Nanobody replacements at the surface of TusB

A tyrosine on one helix of the sulfurtransferase complex subunit TusB offers a binder both an aromatic face and a hydroxyl group. It belongs to the site considered here, which extends along that helix, through a short loop and into a strand. The binder was a nanobody of 123 residues. Every structure was modeled and nothing was measured, so each effect on binding is a prediction.

The target sequence was: MAMLHIVNKSPFERVAFESCLNHASAGDSILMIEDAAVGAVKNTRFSESIEAALKDKSVYVLSGDLAARGLSEDRIITGVTAVDYAGFVDLTVDNDTTQSWL

The starting nanobody was: QVQLQESGGGLVQAGSSLRLACAATGSVSYIYFMGWYRQAPGKQRGMVAIIFSDGRTYYADSVKGRFTISRDNAKNTVYLQMNSLKPEDTATYYCHALAASEDAPPGMYHAYWGQGTQVTVSS

Folding the sequences together gives this model.
Amino acid sequence: MAMLHIVNKSPFERVAFESCLNHASAGDSILMIEDAAVGAVKNTRFSESIEAALKDKSVYVLSGDLAARGLSEDRIITGVTAVDYAGFVDLTVDNDTTQSWL
Amino acid sequence: QVQLQESGGGLVQAGSSLRLACAATGSVSYIYFMGWYRQAPGKQRGMVAIIFSDGRTYYADSVKGRFTISRDNAKNTVYLQMNSLKPEDTATYYCHALAASEDAPPGMYHAYWGQGTQVTVSS
């Protein structure tokens, strides 16, 4: 059974995102919201961690939280999917269990 | 466990209004969001309106300006005010929530659904 993981803290300021990546299993989905959205940006010291997760997990970022931080979608890591609130809600429907790392 | 109970559906003429209500009951410890989905026969279930715990709202484009979602935090109840109803709004309307129960581990959320209420809009 696949799980949805939601993180809201920047990986550059808190360990919760790193903990999420360490606990997530193959086939899980990871959704970045709020300050965690900065973790979706290309060419940072965190980008390789996301690229590794993409090999066997689905990775998402809330588009409204990118926009709120002045980040355009063309700056996000290839393979990360930007979703709006409807997509966020759909992810909670598509997964029976959601784990928050808030 | 958390239960969602819808009310307020019915048969109305185009241009009319209806108000749906959904109450979350049971061992609810926290509600991250609540809202409404709808499904017409032969179609996929689609989001209508969502309200988050901090009061932010989101609407499907097809209902913006006509539908309003609101919340009574004291009652864990959301309302959907549906104005200027069209035949295209005919569907079963399902209450949906992402919530934590008191029985669940900290940080664990589940998706909950109501049983649905029928809204039929005649031309």

Residues are numbered sequentially along each chain, without an antibody numbering scheme. At the start, the nanobody's CDR1, CDR2 and framework covered the target helix from Y85 to V93, while CDR3 ran alongside the target strand from T97 to S100. Each trial was built on the best design so far, called the current lead, and every replacement was in the binder.

When Y32N, I50P, L98R and G107S were applied in trial 1, the prediction was that contact with the target should weaken. Binder Y32 in CDR1 had rested against target F88, and I50 in CDR2 against V89. In CDR3, L98 had touched target T92 and T98, and G107 had hydrogen-bonded to S100. The variant could not be placed reliably, so its contacts were unknown. Putting polar groups at nonpolar contacts and a proline in a strand may have been costly, but no single cause could be separated.

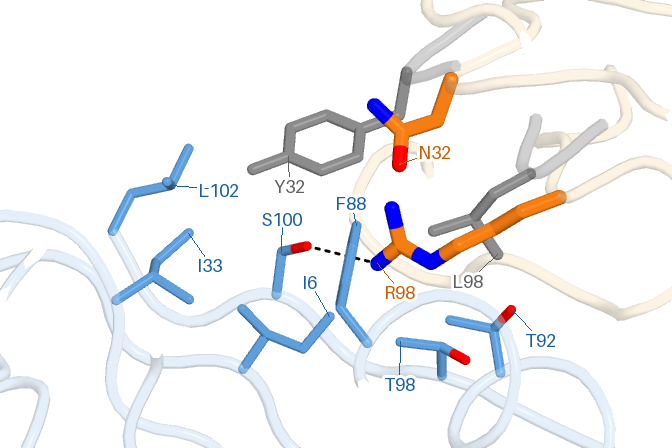
Binder L98R and Y32N near target F88, T92 and T98, with old side chains in gray, new ones in orange and target residues in blue. These views use one predicted model apiece and draw its polar contacts as dashes; the text counts only contacts that most of the models share.

In trial 2, the sequence containing Y32F and Y109P was predicted to bind the target more loosely. Binder Y109 in CDR3 had lain against target T98 and S100 and paired its backbone with that of T98. No dependable pose emerged. Phenylalanine retains the ring that met target F88, whereas proline lacks the amide hydrogen used in strand pairing. That made Y109P the likelier culprit, although it was not tested alone.

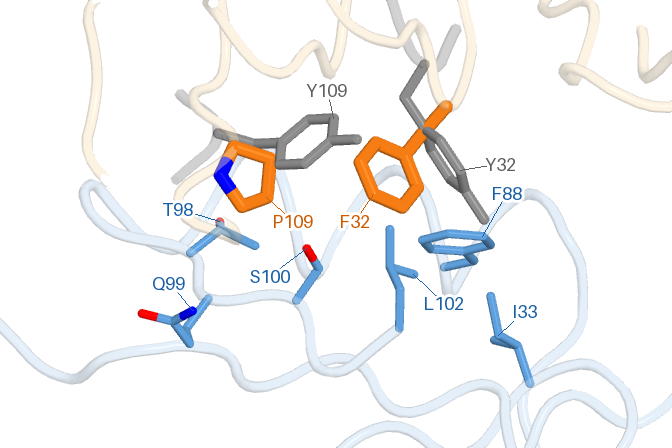
Binder Y109P and Y32F with target F88, T98, Q99 and S100.

As a result of Y32E in trial 3, predicted affinity was neither gained nor lost to any clear degree. The replacement exchanged the ring beside target F88 for a negatively charged side chain. This hinted that the ring was dispensable, but the variant's position on the target was uncertain, and contacts could not explain the tie. The starting design remained the current lead.

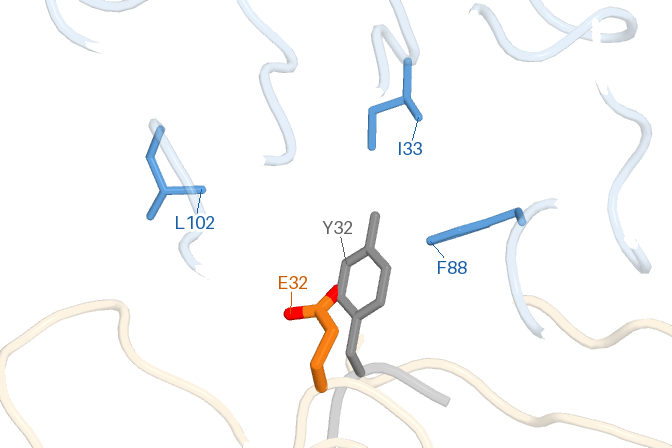
Binder Y32E beside target I33, F88 and L102.

In trial 4, the computed affinity of the Y58R variant came out behind that of the current lead. Binder Y58 in CDR2 had leaned on target Y85. Arginine can also lie against an aromatic ring, but it is long, flexible and charged, and the model found no convincing arrangement for this variant. A rigid ring may have been the better partner for Y85.

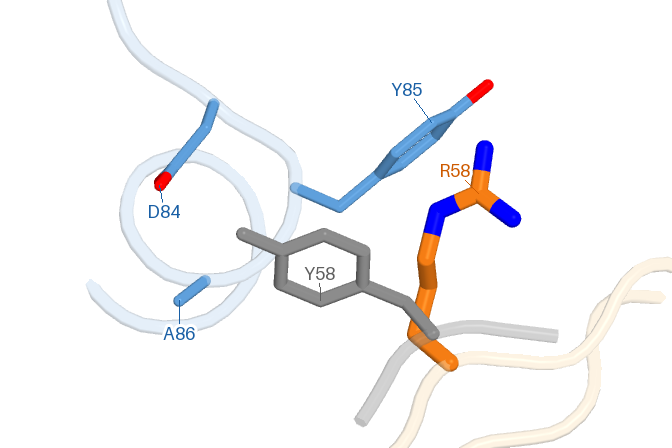
Binder Y58R beside target D84, Y85 and A86.

Against the target, the form with R56S and A111Y in trial 5 was predicted to perform worse than the current lead. Binder R56 in CDR2 had both touched and hydrogen-bonded to target Y85, while A111 in CDR3 had only grazed T92 and D96. The new contacts were unresolved. Serine may have been too short to stand in for arginine, tyrosine may have crowded the end of the target helix, or both.

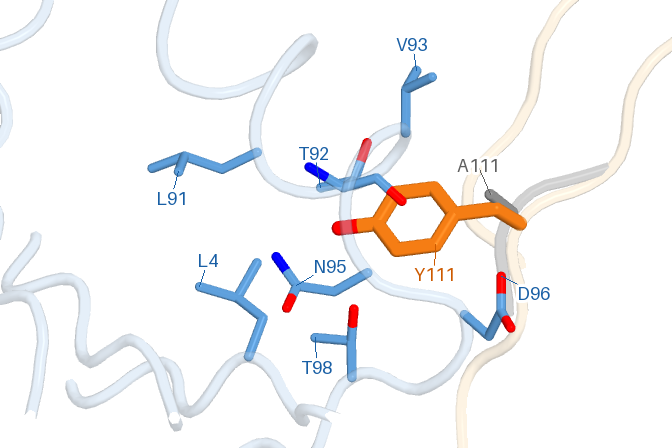
Binder A111Y near target T92, V93, N95 and D96, with the variant laid onto the earlier design's pose.

When F52Y was applied in trial 6, the model indicated that contact with the target should weaken. Binder F52 in CDR2 had sat against two target rings, Y85 and F88. The only addition was a hydroxyl, yet the variant had no trustworthy pose. Plausibly this nonpolar spot lacked room for the extra group, or a partner to repay its loss of water.

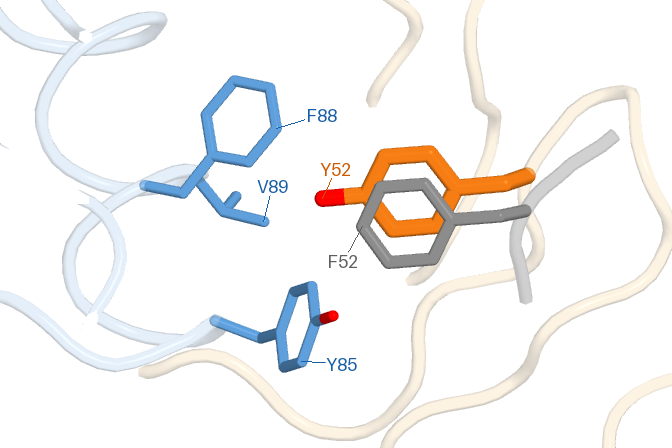
Binder F52Y among target Y85, F88 and V89.

In trial 7, the sequence containing Y58H was predicted to bind the target more tightly. Histidine kept the contact that tyrosine had made with target Y85. Elsewhere, binder H96 gained a hydrogen bond to target T92, and the backbone of binder P106 gained one to Q99. Taken with the arginine result, this suggested that a compact ring suited position 58, perhaps by letting the whole nanobody settle slightly differently. The variant became the current lead.

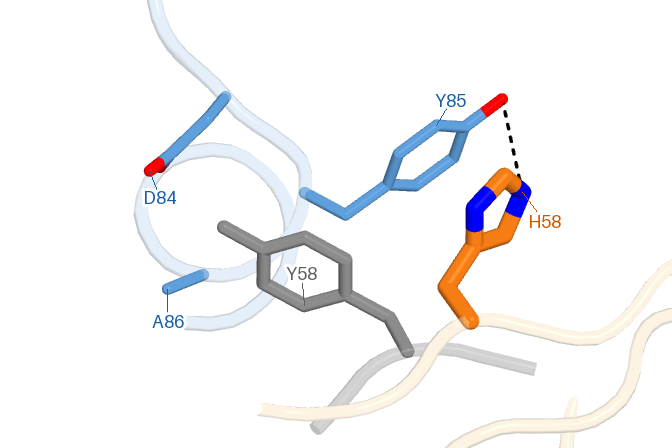
Binder Y58H next to target D84, Y85 and A86.

As a result of I50W and Y109D in trial 8, a great deal of predicted affinity was lost. In the current lead, binder I50 nestled against target Y85 and V89, and Y109 lay along the target strand at T98 and S100. The model could not settle the variant on the target. Tryptophan may have overfilled the first site, and aspartate, which favors strands poorly, may have disturbed the second. Their shares were unknown.

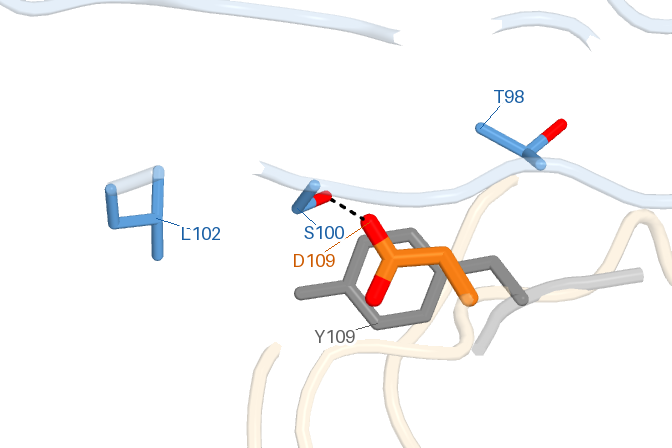
Binder Y109D near target T98, S100 and L102.

In trial 9, the modeled affinity of the variant with L98V and G107S came out far behind that of the current lead. Binder L98 had reached target T92 and T98, bridging helix and strand, and the backbone of G107 had hydrogen-bonded to Q99 and S100. No reliable pose showed what became of these contacts. Valine has a shorter reach than leucine, and serine restricts backbone shapes that glycine allows, so either could have unseated CDR3.

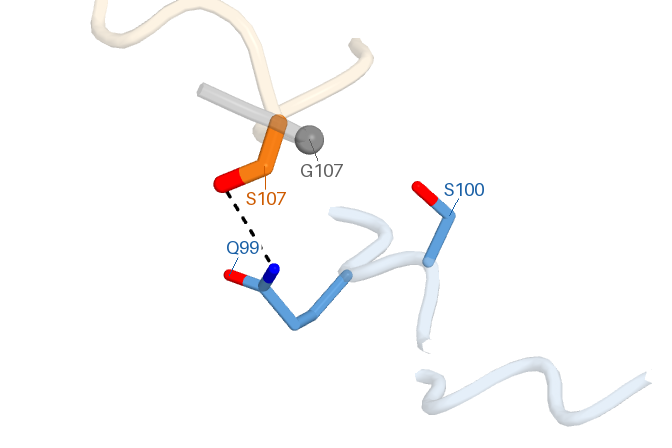
Binder G107S alongside target Q99 and S100.

Against the target, the A111V form in trial 10 was expected to perform worse than the current lead. Binder A111 had made only glancing contact with target T92. Valine offered more nonpolar surface, but the variant's placement was doubtful. Its branch close to the backbone may have fitted badly, though the contacts gave no explanation.

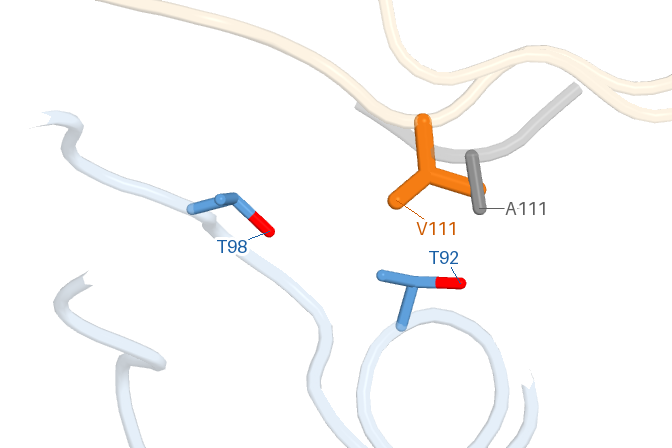
Binder A111V near target T92 and T98.

When Y32F, H58S, P106D and A111L were applied in trial 11, the prediction was that contact should weaken greatly. The original binder residues had met target F88, Y85, Q99 and T92, respectively, and the variant yielded no credible pose. Serine removed the ring facing Y85, aspartate freed a backbone that proline had constrained, and leucine added bulk at 111. Any of these might have contributed, and Y32F again could not be judged separately.

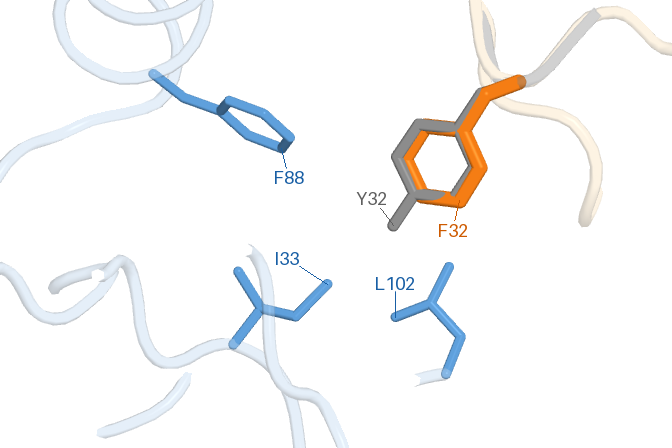
Binder Y32F near target I33, F88 and L102, with the variant superimposed on the earlier design's pose.

In trial 12, the sequence containing F33L, R56N, L98V and G107Y was predicted to bind much more loosely. Binder F33 in CDR1 had covered target V89 and T92. In the current lead, R56 formed a salt bridge with target E34 and a hydrogen bond to Y85, and neutral asparagine could not supply that charge. The CDR3 positions of trial 9 were also changed again. With the pose undetermined, the shared outcome cast suspicion on that pair without proving either responsible.

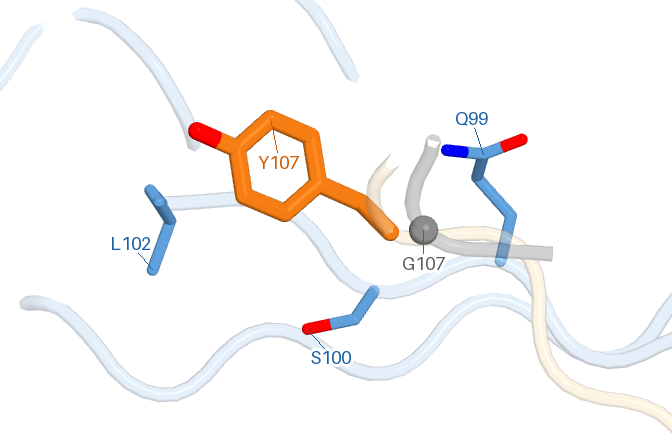
Binder G107Y beside target Q99, S100 and L102.

As a result of A111P in trial 13, predicted affinity was gained. Where alanine had brushed target T92, proline lightly touched T92, N95 and D96. Meanwhile binder H96 lost its hydrogen bond to T92, and binder M108 lost contact with target M3, so the contacts did not readily account for the gain. Since similarly sized valine had done worse, proline may have helped by fixing the shape of CDR3. This variant became the current lead.

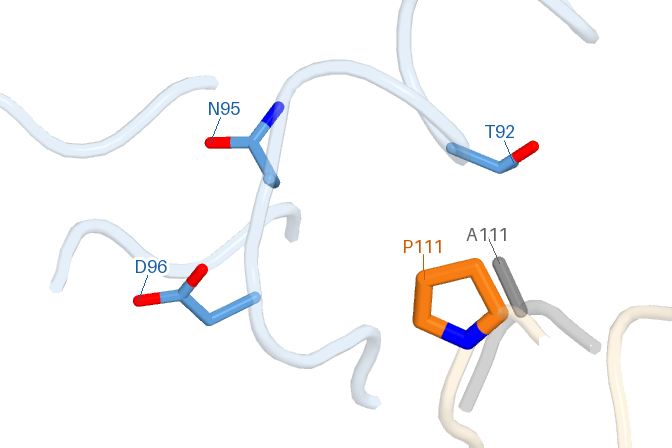
Binder A111P near target T92, N95 and D96.

In trial 14, the computed affinity of the variant with F33L and M108Q came out ahead of the current lead's. Binder L33 made no lasting contact where phenylalanine had met target V89 and T92. In CDR3, Q108 kept methionine's contact with target T97 and added a hydrogen bond to Q99. Binder I50 picked up contact with target Y85 and P111 with V93, while R56 lost its hydrogen bond to Y85. Glutamine's amide plausibly suited the polar strand, but neither replacement was isolated. Both were carried forward.

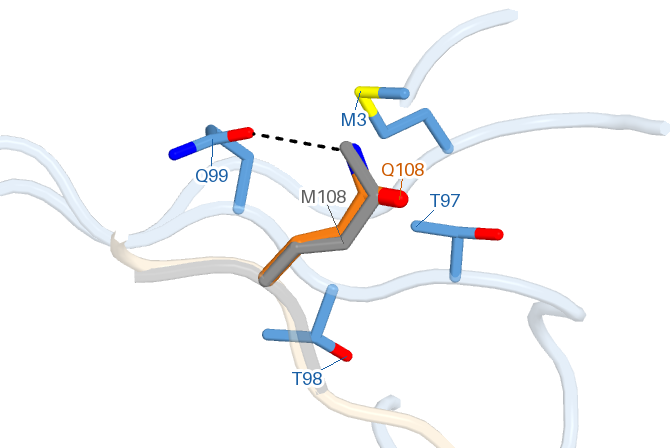
Binder M108Q with target M3, T97, T98 and Q99.

Against the target, the form with F52M and P111M in trial 15 was predicted to perform far worse than the current lead. Binder M52 retained target F88 but gave up Y85. M111 touched target T92 as well as the V93 that proline had reached. Hydrogen bonds from binder H58 to Y85 and from Q108 to Q99 disappeared. Exchanging two rings for flexible chains may have loosened both regions, and the added contact at 111 did not compensate.

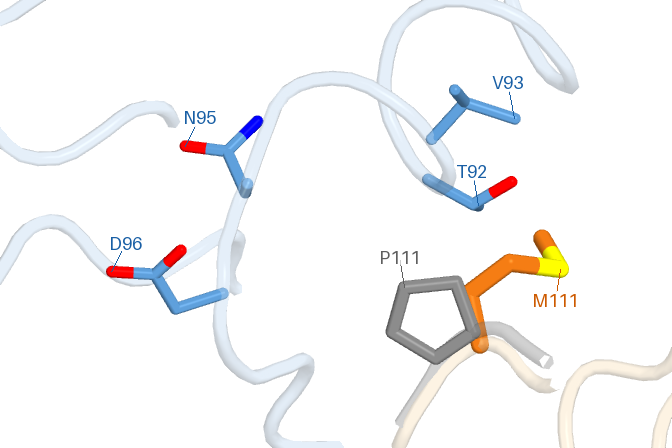
Binder P111M among target T92, V93, N95 and D96.

When L33Y, F52L, P105E and Y109F were applied in trial 16, the model indicated that contact with the target should strengthen. Unlike leucine, binder Y33 lay against target F88 and V89 and hydrogen-bonded to T92. L52 kept Y85 but gave up F88. F109 preserved the backbone pairing with target T98 and gained contact with S100, while CDR3 position 105 had no persistent contact before or after.

Elsewhere, binder Y32 gained contact with target F88, Y37 reached V93, and framework R45 formed a salt bridge with D94. Binder H58 lost its hydrogen bond to Y85, G107 lost one to S100, and P111 moved off V93. Tyrosine's ring and hydroxyl seemed well matched to the partly polar helix face, but the gain belonged to the four replacements together, and all were kept.

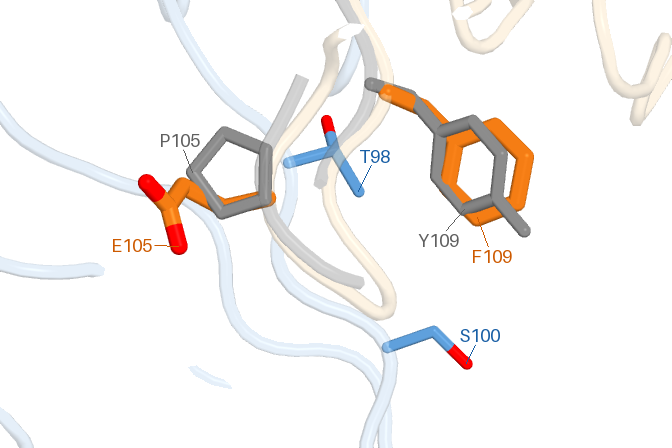
Binder Y109F and P105E, shown with target T98 and S100.

This design was the best overall, with predicted binding far better than at the start and an interface modeled with moderate confidence. It differed from the starting nanobody by F33Y, F52L, Y58H, P105E, M108Q, Y109F and A111P.

Its sequence was: QVQLQESGGGLVQAGSSLRLACAATGSVSYIYYMGWYRQAPGKQRGMVAIILSDGRTHYADSVKGRFTISRDNAKNTVYLQMNSLKPEDTATYYCHALAASEDAEPGQFHPYWGQGTQVTVSS

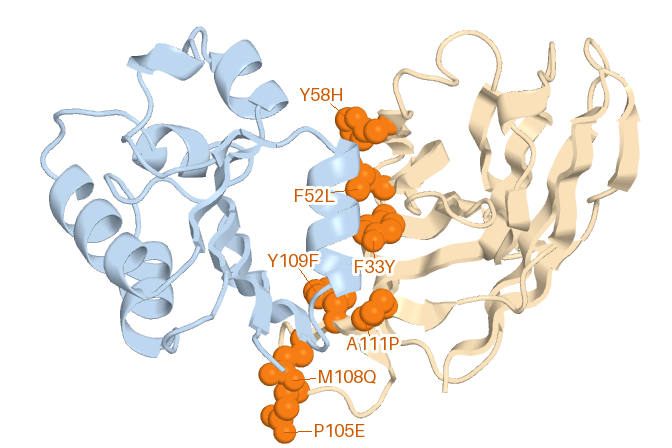
The whole final complex, with the target in pale blue, the binder in pale orange and side chains that differ from the start as orange spheres.

Taken together, the predictions favored a binder that covered the target helix with rings and nonpolar side chains. Target Y85 was met by binder M47, I50, L52 and H58, with histidine preferred at 58 over tyrosine or arginine. Binder Y32 and Y33 covered target F88, Y33 also bonded to T92, and Y37, H96 and W113 surrounded V93. The target's acidic residues found complementary partners, with binder R56 at E34, R45 at D94 and the Y37 hydroxyl at D90.

Along the target strand, the favored design paired backbones through binder G107 and an aromatic residue at 109, with leucine at 98, glutamine at 108 facing target Q99, and proline at 111. The predictions argued against arginine at 58, tyrosine at 52 and valine at 111, each tested alone. On evidence from combinations only, they also discouraged proline or aspartate at 109, proline or tryptophan at 50, larger residues such as methionine or tyrosine at 111, and giving up binder R56, L98 or G107.